Substitutions in a nanobody against a Sphingomonas DUF4142 protein

Small side chains give a binder little to grip, and charged ones are costly to bury without a partner. This site on a DUF4142 domain-containing protein from Sphingomonas posed both problems. It consisted of helical surface and a short loop, where threonines and alanines lay alongside a few larger nonpolar residues, two lysines and an aspartate.

Target sequence: MKAFLLGATLLAAMTSTAAIADTPTPKEFVGKAGASDTFEIDSAKLMATSKNHAISAFATQMITDHAKSTRLVQSAARADHVRLSKPSLTVGQRTDLTALKAVPNGKTRDDLYVKQQKAAHDDALALMQDYAANGTARHLKMTAGKIAPVVQKHQAMLSTM

Starting nanobody: QVQLVQSGGGLVQAGGSLRLSCAASVRNGRLILMGWYRQAPGKQRELVADILSFGSADYADSGKGRFTISRDNAKNTVYLQMNRLKPEDTAVYYCHAIYFGGSPNEAWGQGTQVTVSS

A model of the two together, with the target as the first chain:
């Protein structure tokens, strides 16, 4: 009787050729981190008044945690002698924030916020983990390592929403 | 620019059903939210239901459990299935869209009458 092994069926068709980007320079990291925090704070200020308590509580936490993240990155940038400049949102971040402002307050705006937040935190985690592992500026690298677990905590909160 | 073309509506007996359709003609930009508002004589226009491009929907209390909004993204079309209609559902129904093409904007359909007789 022939026993058939099916244990190796997957190798996952790793498809996406997208997603793999080179580690940013210290200046690029500071810019991306600052833009990420600015996007999070501006979005959260809109959603702090949501009638859905889970949404408004999450938004309030995002204002606090991302303001702290910004201060940590700025302090590390100064220690690494990386010039600070005012963060500039990406086109995607501006589009997302504008869409959130345009949808009336209610369940569909709450749901749009959660969808945007899941995507933004996936990007932020990838940025922080990559820089913590591969970054060239010492204090920024250490700071990315400290921020990554906070982003993961936010992702856990979003998964229940 | 987005143009909204509505179809459906008409006269129906209480307890009956109607399905409204609204097709969006999109030249440039991205639809964010589509939905339906209604306005009864002497009343203000009110939300009936709306739906995001990824399928998340919301309903006003007046139609919850009786109305279903759905969306066909390939056709840029939104549908409102209205079941167990009541005379209180008599109104002009307007399709609404929020879209983004550089800046946010909105579009309204021309309106269609729904009349529910007792």
């Amino acid at each position: 009787m022939k026993a058939f092994l099916l244990g190796a069926t997957l190798l996952a068709a790793m498809t996406s050729t997208a997603a793999i980007a080179d580690t940013p320079t210290p200046k690029e990291f500071v810019g991306k981190a600052g833009a990420s925090d600015t996007f999070e704070i501006d979005s959260a200020k809109l959603m702090a008044t949501s009638k859905n308590h889970a949404i408004s509580a999450f938004a309030t936490q995002m204002i606090t945690d991302h303001a702290k993240s910004t201060r940590l990155v700025q302090s590390a940038a100064r220690a690494d002698h990386v010039r600070l400049s005012k963060p500039s949102l990406t086109v995607g971040q501006r589009t997302d924030l504008t869409a959130l402002k345009a949808v009336p307050n209610g369940k569909t705006r709450d749901d749009l916020y959660v969808k945007q937040q899941k995507a933004a935190h996936d990007d932020a985690l990838a940025l922080m983990q990559d820089y913590a592992a591969n970054g060239t500026a010492r204090h920024l690298k250490m700071t990315a390592g400290k921020i990554a677990p906070v982003v993961q905590k936010h992702q856990a909160m979003l998964s229940t929403m | 620019q987005v143009q909204l073309v509505q179809s459906g509506g008409g006269l129906v007996q209480a307890g009956g059903s109607l399905r409204l359709s609204c097709a969006a003609s999109v030249r440039n930009g991205r639809l964010i939210l589509m939905g339906w508002y209604r306005q009864a004589p002497g009343k203000q226009r009110e939300l009936v239901a709306d739906i995001l491009s990824f399928g998340s929907a919301d309903y006003a209390d007046s139609g919850k459990g009786r109305f279903t909004i759905s969306r066909d993204n390939a056709k840029n079309t939104v549908y409102l299935q209205m079941n167990r209609l009541k005379p209180e559902d008599t109104a002009v129904y307007y399709c609404h869209a929020i879209y983004f093409g550089g800046s946010p904007n909105e579009a309204w359909g021309q309106g269609t009458q729904v009349t529910v007789s007792s």

All structures and binding outcomes here came from computation, and none was measured. Residues are numbered sequentially along each chain, without an antibody numbering scheme. Each mutant carried one substitution in the nanobody and was compared with the parent sequence, meaning the best design up to that point.

1. D50->G, in CDR2, left computed binding about the same. The aspartate had hydrogen-bonded to the target's T108 and rested against it, whereas glycine hardly reached that residue. The bond therefore seemed to be worth little overall, perhaps because it only repaid the cost of taking a carboxylate out of water. The parent sequence kept D50.

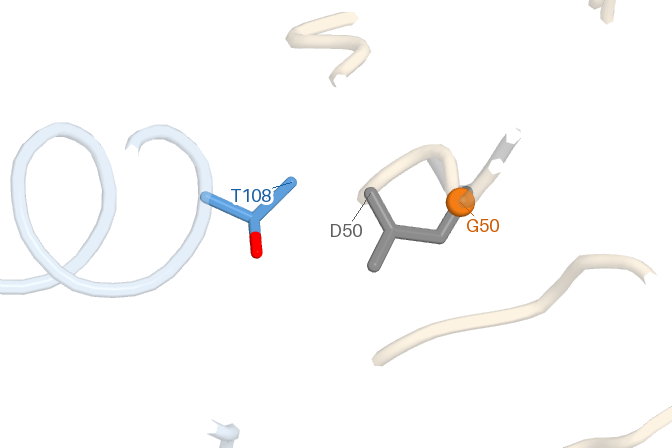
D50->G beside target T108, with the old side chain in gray, the new one in orange and target residues in blue. The close-ups each come from a single predicted structure, whose polar contacts are dashed; only those that persist from model to model count as bonds in the text.

2. With I98->F in CDR3, the modelled interface deteriorated sharply. Isoleucine had lain against the target's A102, and the mutant could not be placed on the target with confidence. A rigid aromatic ring was probably too bulky for that spot, and I98 stayed.

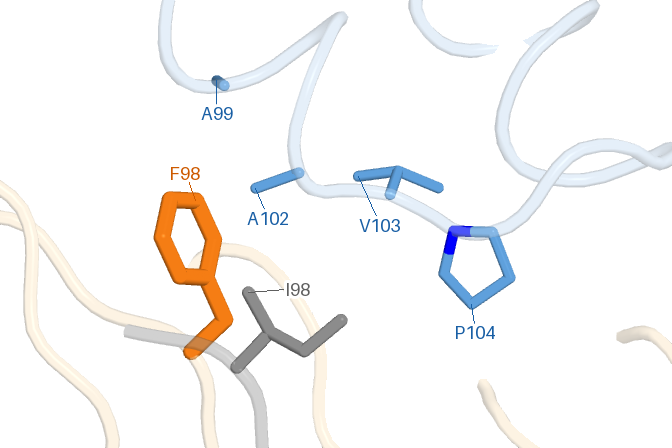
I98->F with target A99, A102, V103 and P104.

3. D58->N, in CDR2, came out ahead in the prediction. Aspartate had only leaned on the target's K107, while asparagine kept that contact and hydrogen-bonded to K107, T108 and D111. An amide can donate hydrogen bonds as well as accept them, and it brings no negative charge toward D111, which may explain the gain. Elsewhere, binder L52 and F100 picked up packing contacts, while S56 lost one and A57 lost its backbone bond. This mutant became the parent sequence.

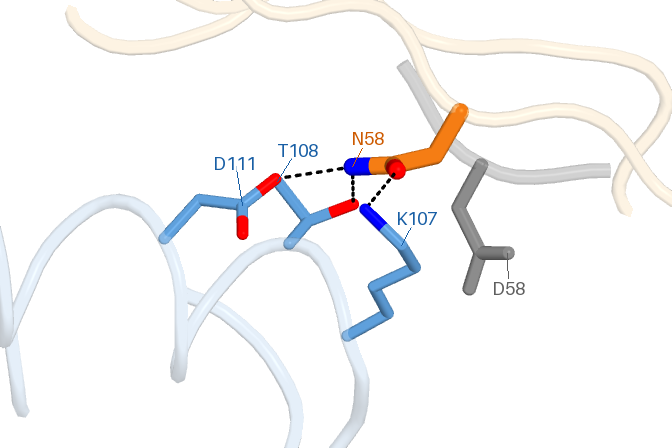
D58->N with target K107, T108 and D111.

4. Computed binding went up with P104->V in CDR3. The binder's proline had no consistent contact in the parent sequence, but valine settled against the target's T98 and A99, plausibly a good nonpolar match for their methyl groups. Binder F100 gave up those same two residues, and N58 lost its bond to D111. Meanwhile, binder L33 reached the target's own P104, and S56 and A57 recovered their lost contacts. The valine was carried forward.

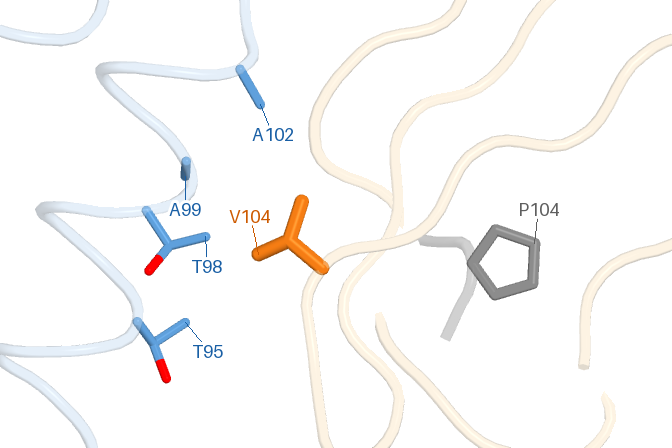
P104->V with target T95, T98, A99 and A102, the old binder laid onto the new pose.

5. I98->M, in CDR3, fell far behind in the prediction. Methionine touched the target's A102 and V103 just as isoleucine had, and binder V104 gained a contact with A102, but binder L33 came away from target P104 and T108. The longer, more flexible side chain may have disturbed the neighboring packing that compact isoleucine allowed. It was not kept.

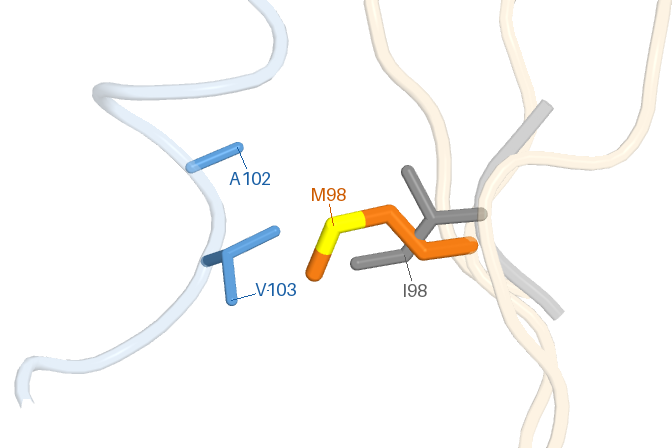
I98->M with target A102 and V103.

6. F54->Y, in CDR2, sent computed binding steeply down. Phenylalanine had covered the target's L112 and K115, and the tyrosine mutant yielded no reliable binding arrangement. Since tyrosine adds only a hydroxyl, the tip of the ring may have lacked room or a polar partner. The parent sequence was unchanged.

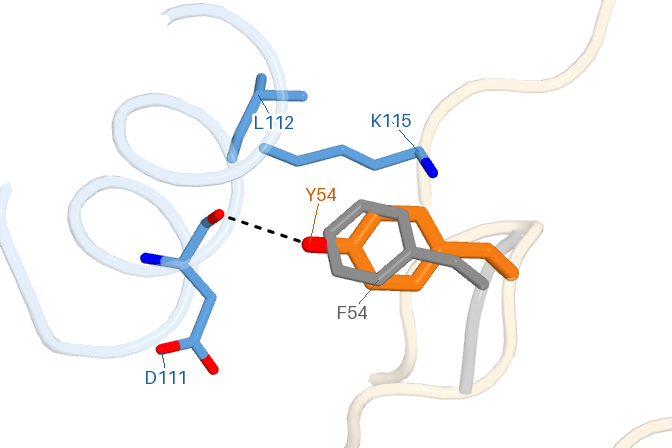
F54->Y with target D111, L112 and K115.

7. The modelled interface deteriorated with F100->W in CDR3. Phenylalanine had rested on the target's T95, and tryptophan reached both T95 and T98. The contacts did not explain the decline, but they showed that touching more of the target need not help. F100 was retained.

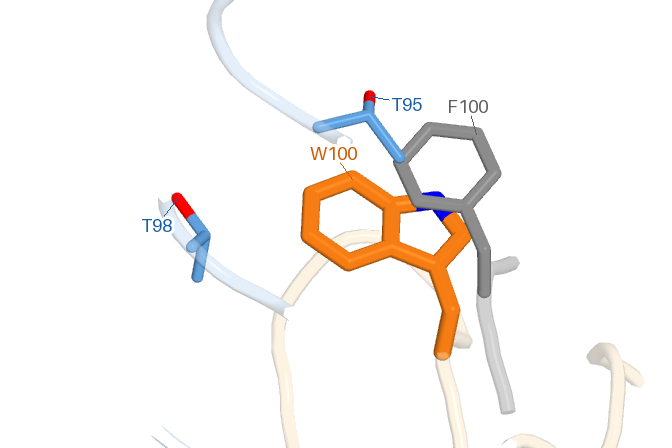
F100->W with target T95 and T98.

8. N58->R, in CDR2, came out far behind in the prediction. Asparagine had been hydrogen-bonded to the target's T108, and with arginine the complex could no longer be modelled with confidence. A long, positive side chain was probably a poor replacement for a short amide so close to the target's K107. The asparagine remained.

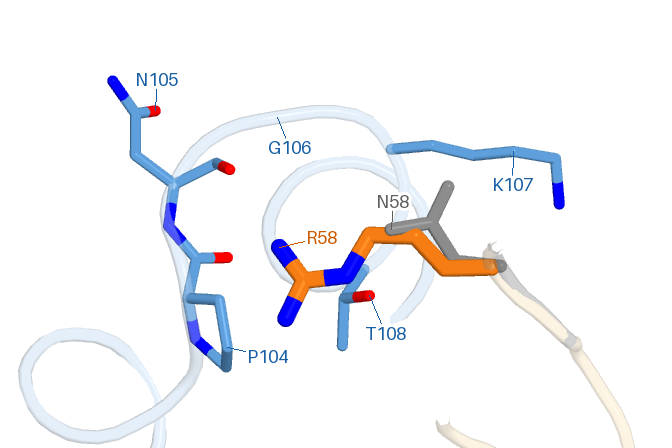
N58->R near target K107, T108 and the preceding loop, the mutant laid onto the earlier pose.

9. With S56->Y in CDR2, computed binding dropped a long way. Serine had sat against the target's D111 and hydrogen-bonded to it, while the mutant found no convincing position on the target. Tyrosine also has a hydroxyl, but carries it beyond a large ring, which presumably could not fit at such close range. The substitution was discarded.

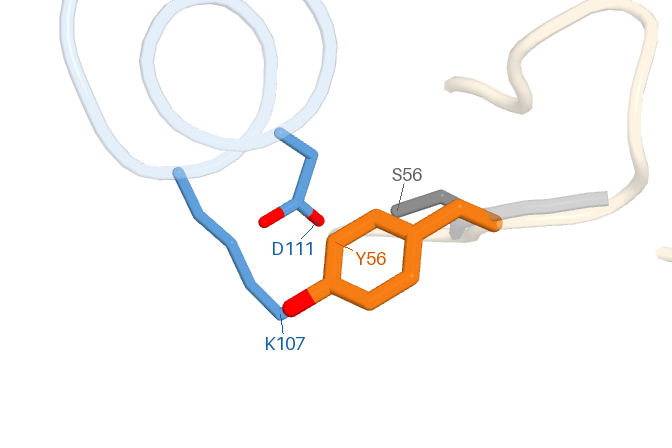
S56->Y with target K107 and D111, the mutant laid onto the earlier pose.

10. A57->T, in CDR2, improved the modelled interface. Both residues made the same backbone hydrogen bond to the target's K107, so the contacts offered no explanation. Threonine favors an extended backbone and may have steadied this stretch of the nanobody. The mutant took over as the parent sequence.

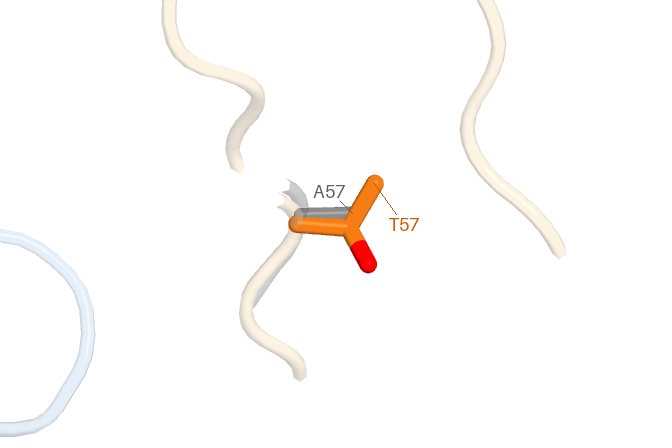
A57->T, with no target residue close enough to be drawn.

11. Computed binding went down heavily with L33->R in CDR1. Leucine had nestled against the target's V103, P104 and T108, and no trustworthy model of the mutant complex emerged. That largely nonpolar patch probably offered nothing to compensate for burying a charge. L33 stayed in place.

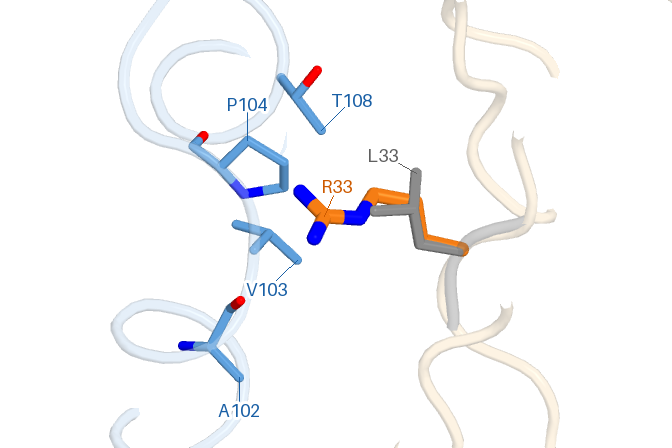
L33->R with target A102, V103, P104 and T108, the mutant laid onto the earlier pose.

12. G102->T, in CDR3, came out roughly level in the prediction. Neither glycine nor threonine made lasting contact with the target, which was consistent with a position that had room to spare. The parent sequence kept its glycine.

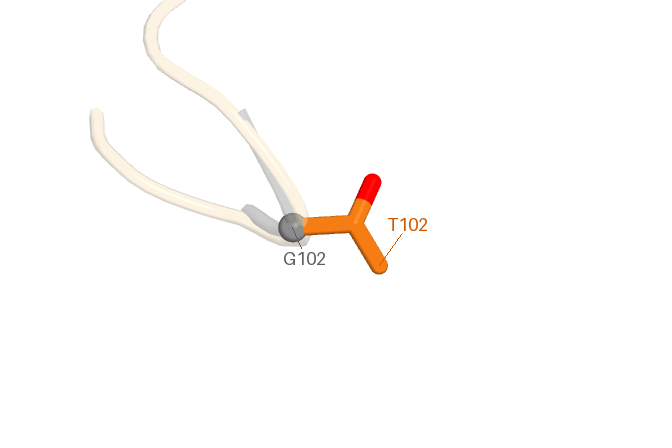
G102->T, the old binder laid onto the new pose, with no target residue near enough to draw.

13. With E106->Q in CDR3, computed binding went down. Neither residue engaged the target consistently, yet binder L33 lost its contact with target P104, and binder T57 and N58 lost their hydrogen bonds to K107 and T108, although N58 now packed against T108. The effect was apparently indirect, perhaps through loop shape or overall charge. The glutamate was kept.

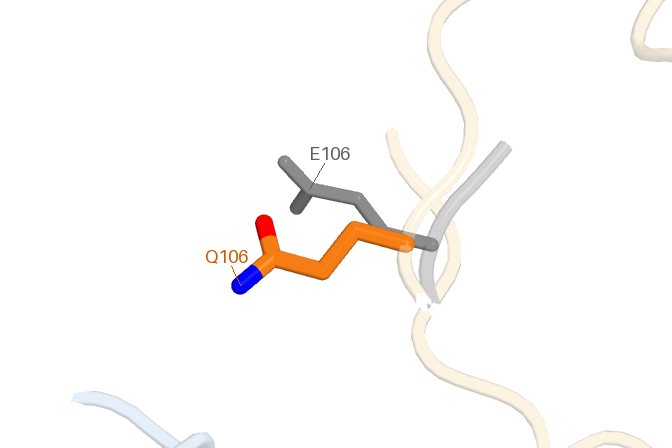
E106->Q, with no target residue within drawing range.

14. The modelled interface deteriorated with L33->S in CDR1. Serine held none of leucine's contacts with the target's V103, P104 and T108. Binder L47 and L52 picked up P104 and V103, respectively, and binder F54 replaced L52 against D111, but the hydrogen bonds from T57 and N58 disappeared. Together with the arginine mutant, this suggested that the patch needed a nonpolar side chain large enough to reach it. The serine was not adopted.

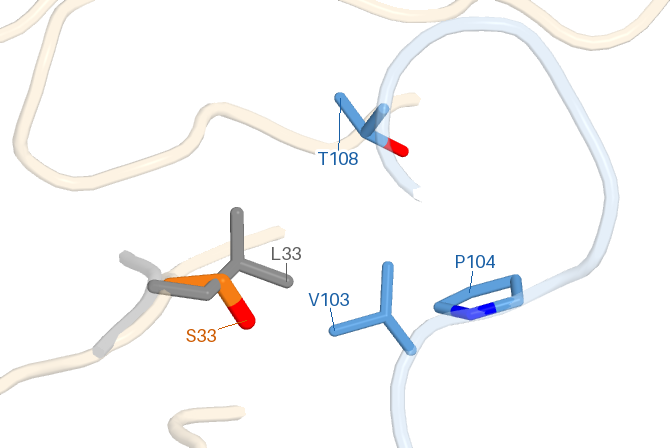
L33->S with target V103, P104 and T108.

15. G29->A, in CDR1, made no appreciable difference to computed binding. The position had no regular contact with the target before or after, so the added methyl group apparently had nothing to gain or disturb. The parent sequence stood.

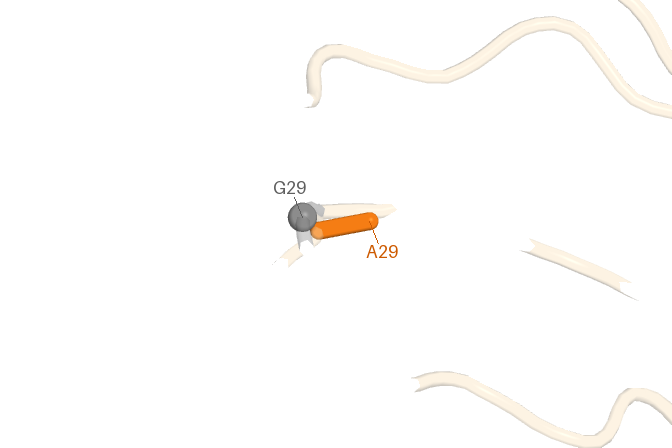
G29->A, with no target residue close enough to appear.

16. F54->V, in CDR2, finished far behind in the prediction. With the ring that had lain across the target's L112 and K115 removed, the nanobody's placement became uncertain. Valine was probably too short to span the leucine and the lysine's hydrocarbon stem. Taken with the tyrosine result, this pointed to a need for both reach and a nonpolar tip, and F54 remained.

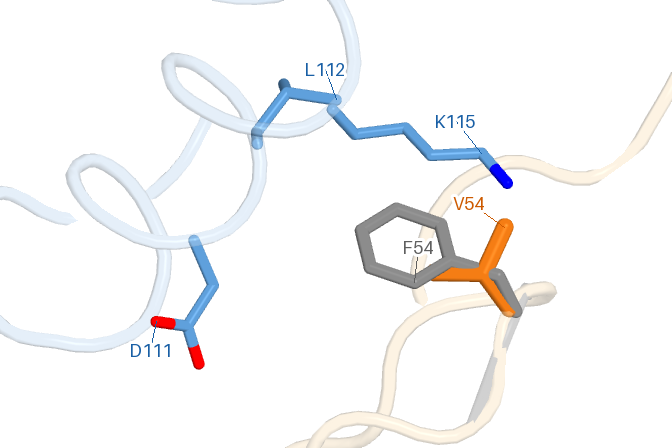
F54->V with target D111, L112 and K115, the mutant laid onto the earlier pose.

17. With N58->L in CDR2, the modelled interface deteriorated severely. Asparagine had touched the target's K107 and hydrogen-bonded to T108, whereas the mutant gave no dependable complex. Leucine is similar in size, but its side chain cannot form hydrogen bonds. Alongside the aspartate and arginine results, this suggested that the position suited a short, neutral, polar group. N58 was preserved.

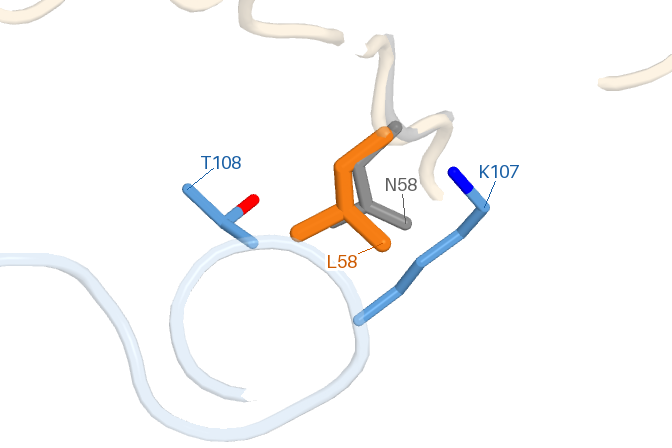
N58->L with target K107 and T108, the mutant laid onto the earlier pose.

18. I98->Y, in CDR3, lowered computed binding by a wide margin. Isoleucine had fitted against the target's A102 and V103, and the prediction could not confidently position the tyrosine mutant. As with phenylalanine and methionine, a longer side chain seemed unable to match the compact, branched shape. The parent sequence was left as it was.

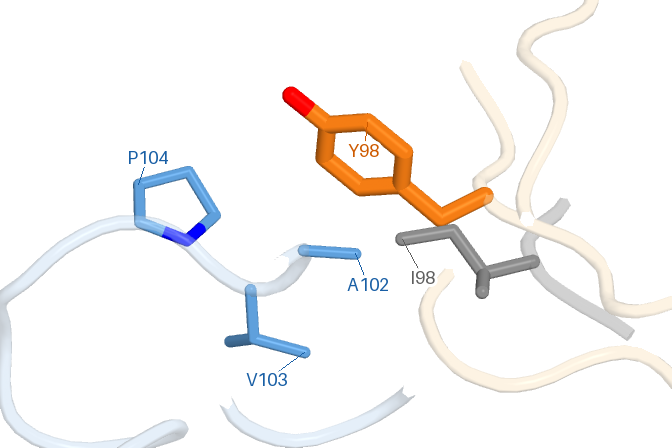
I98->Y with target A102, V103 and P104.

The best design was the mutant from paragraph 10, which combined D58->N, P104->V and A57->T. It came out far ahead of the starting nanobody in the prediction, and its interface was modelled with confidence.

Final nanobody: QVQLVQSGGGLVQAGGSLRLSCAASVRNGRLILMGWYRQAPGKQRELVADILSFGSTNYADSGKGRFTISRDNAKNTVYLQMNRLKPEDTAVYYCHAIYFGGSVNEAWGQGTQVTVSS

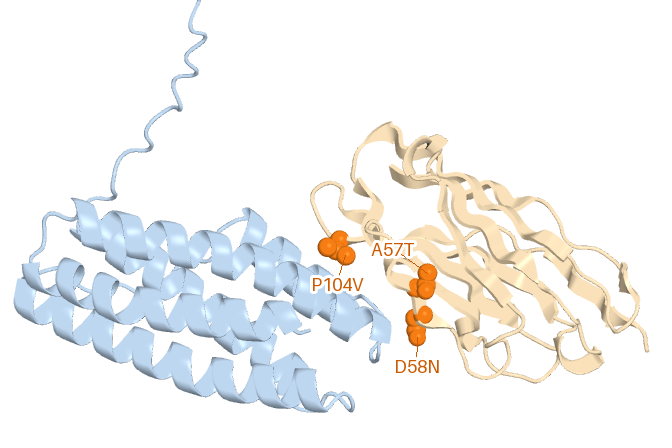
The whole final complex, with the target in pale blue, the binder in pale orange and the side chains that differ from the start as orange spheres.

The predictions favored closely fitted nonpolar side chains over much of this site. These were leucine at binder position 33 against target V103, P104 and T108, isoleucine at 98 against A102 and V103, and valine at 104 against T98 and A99. Phenylalanine was preferred at binder position 54, over target L112 and K115, and at 100, over T95. Binder L52 also lay against target T108, D111 and L112, but was never varied.

Around the target's K107, T108 and D111, the models favored short, neutral, polar residues: binder S56 bonded to D111, T57 to K107 through the backbone, and N58 to T108. Binder D50 appeared dispensable despite its hydrogen bond, and positions 29 and 102 tolerated the small substitutions tried, while E106 did better than glutamine without steady contact of its own. The predictions argued against added bulk at binder positions 54, 56, 98 and 100, smaller side chains at 33 and 54, charge at 33 and 58, and a purely nonpolar side chain at 58.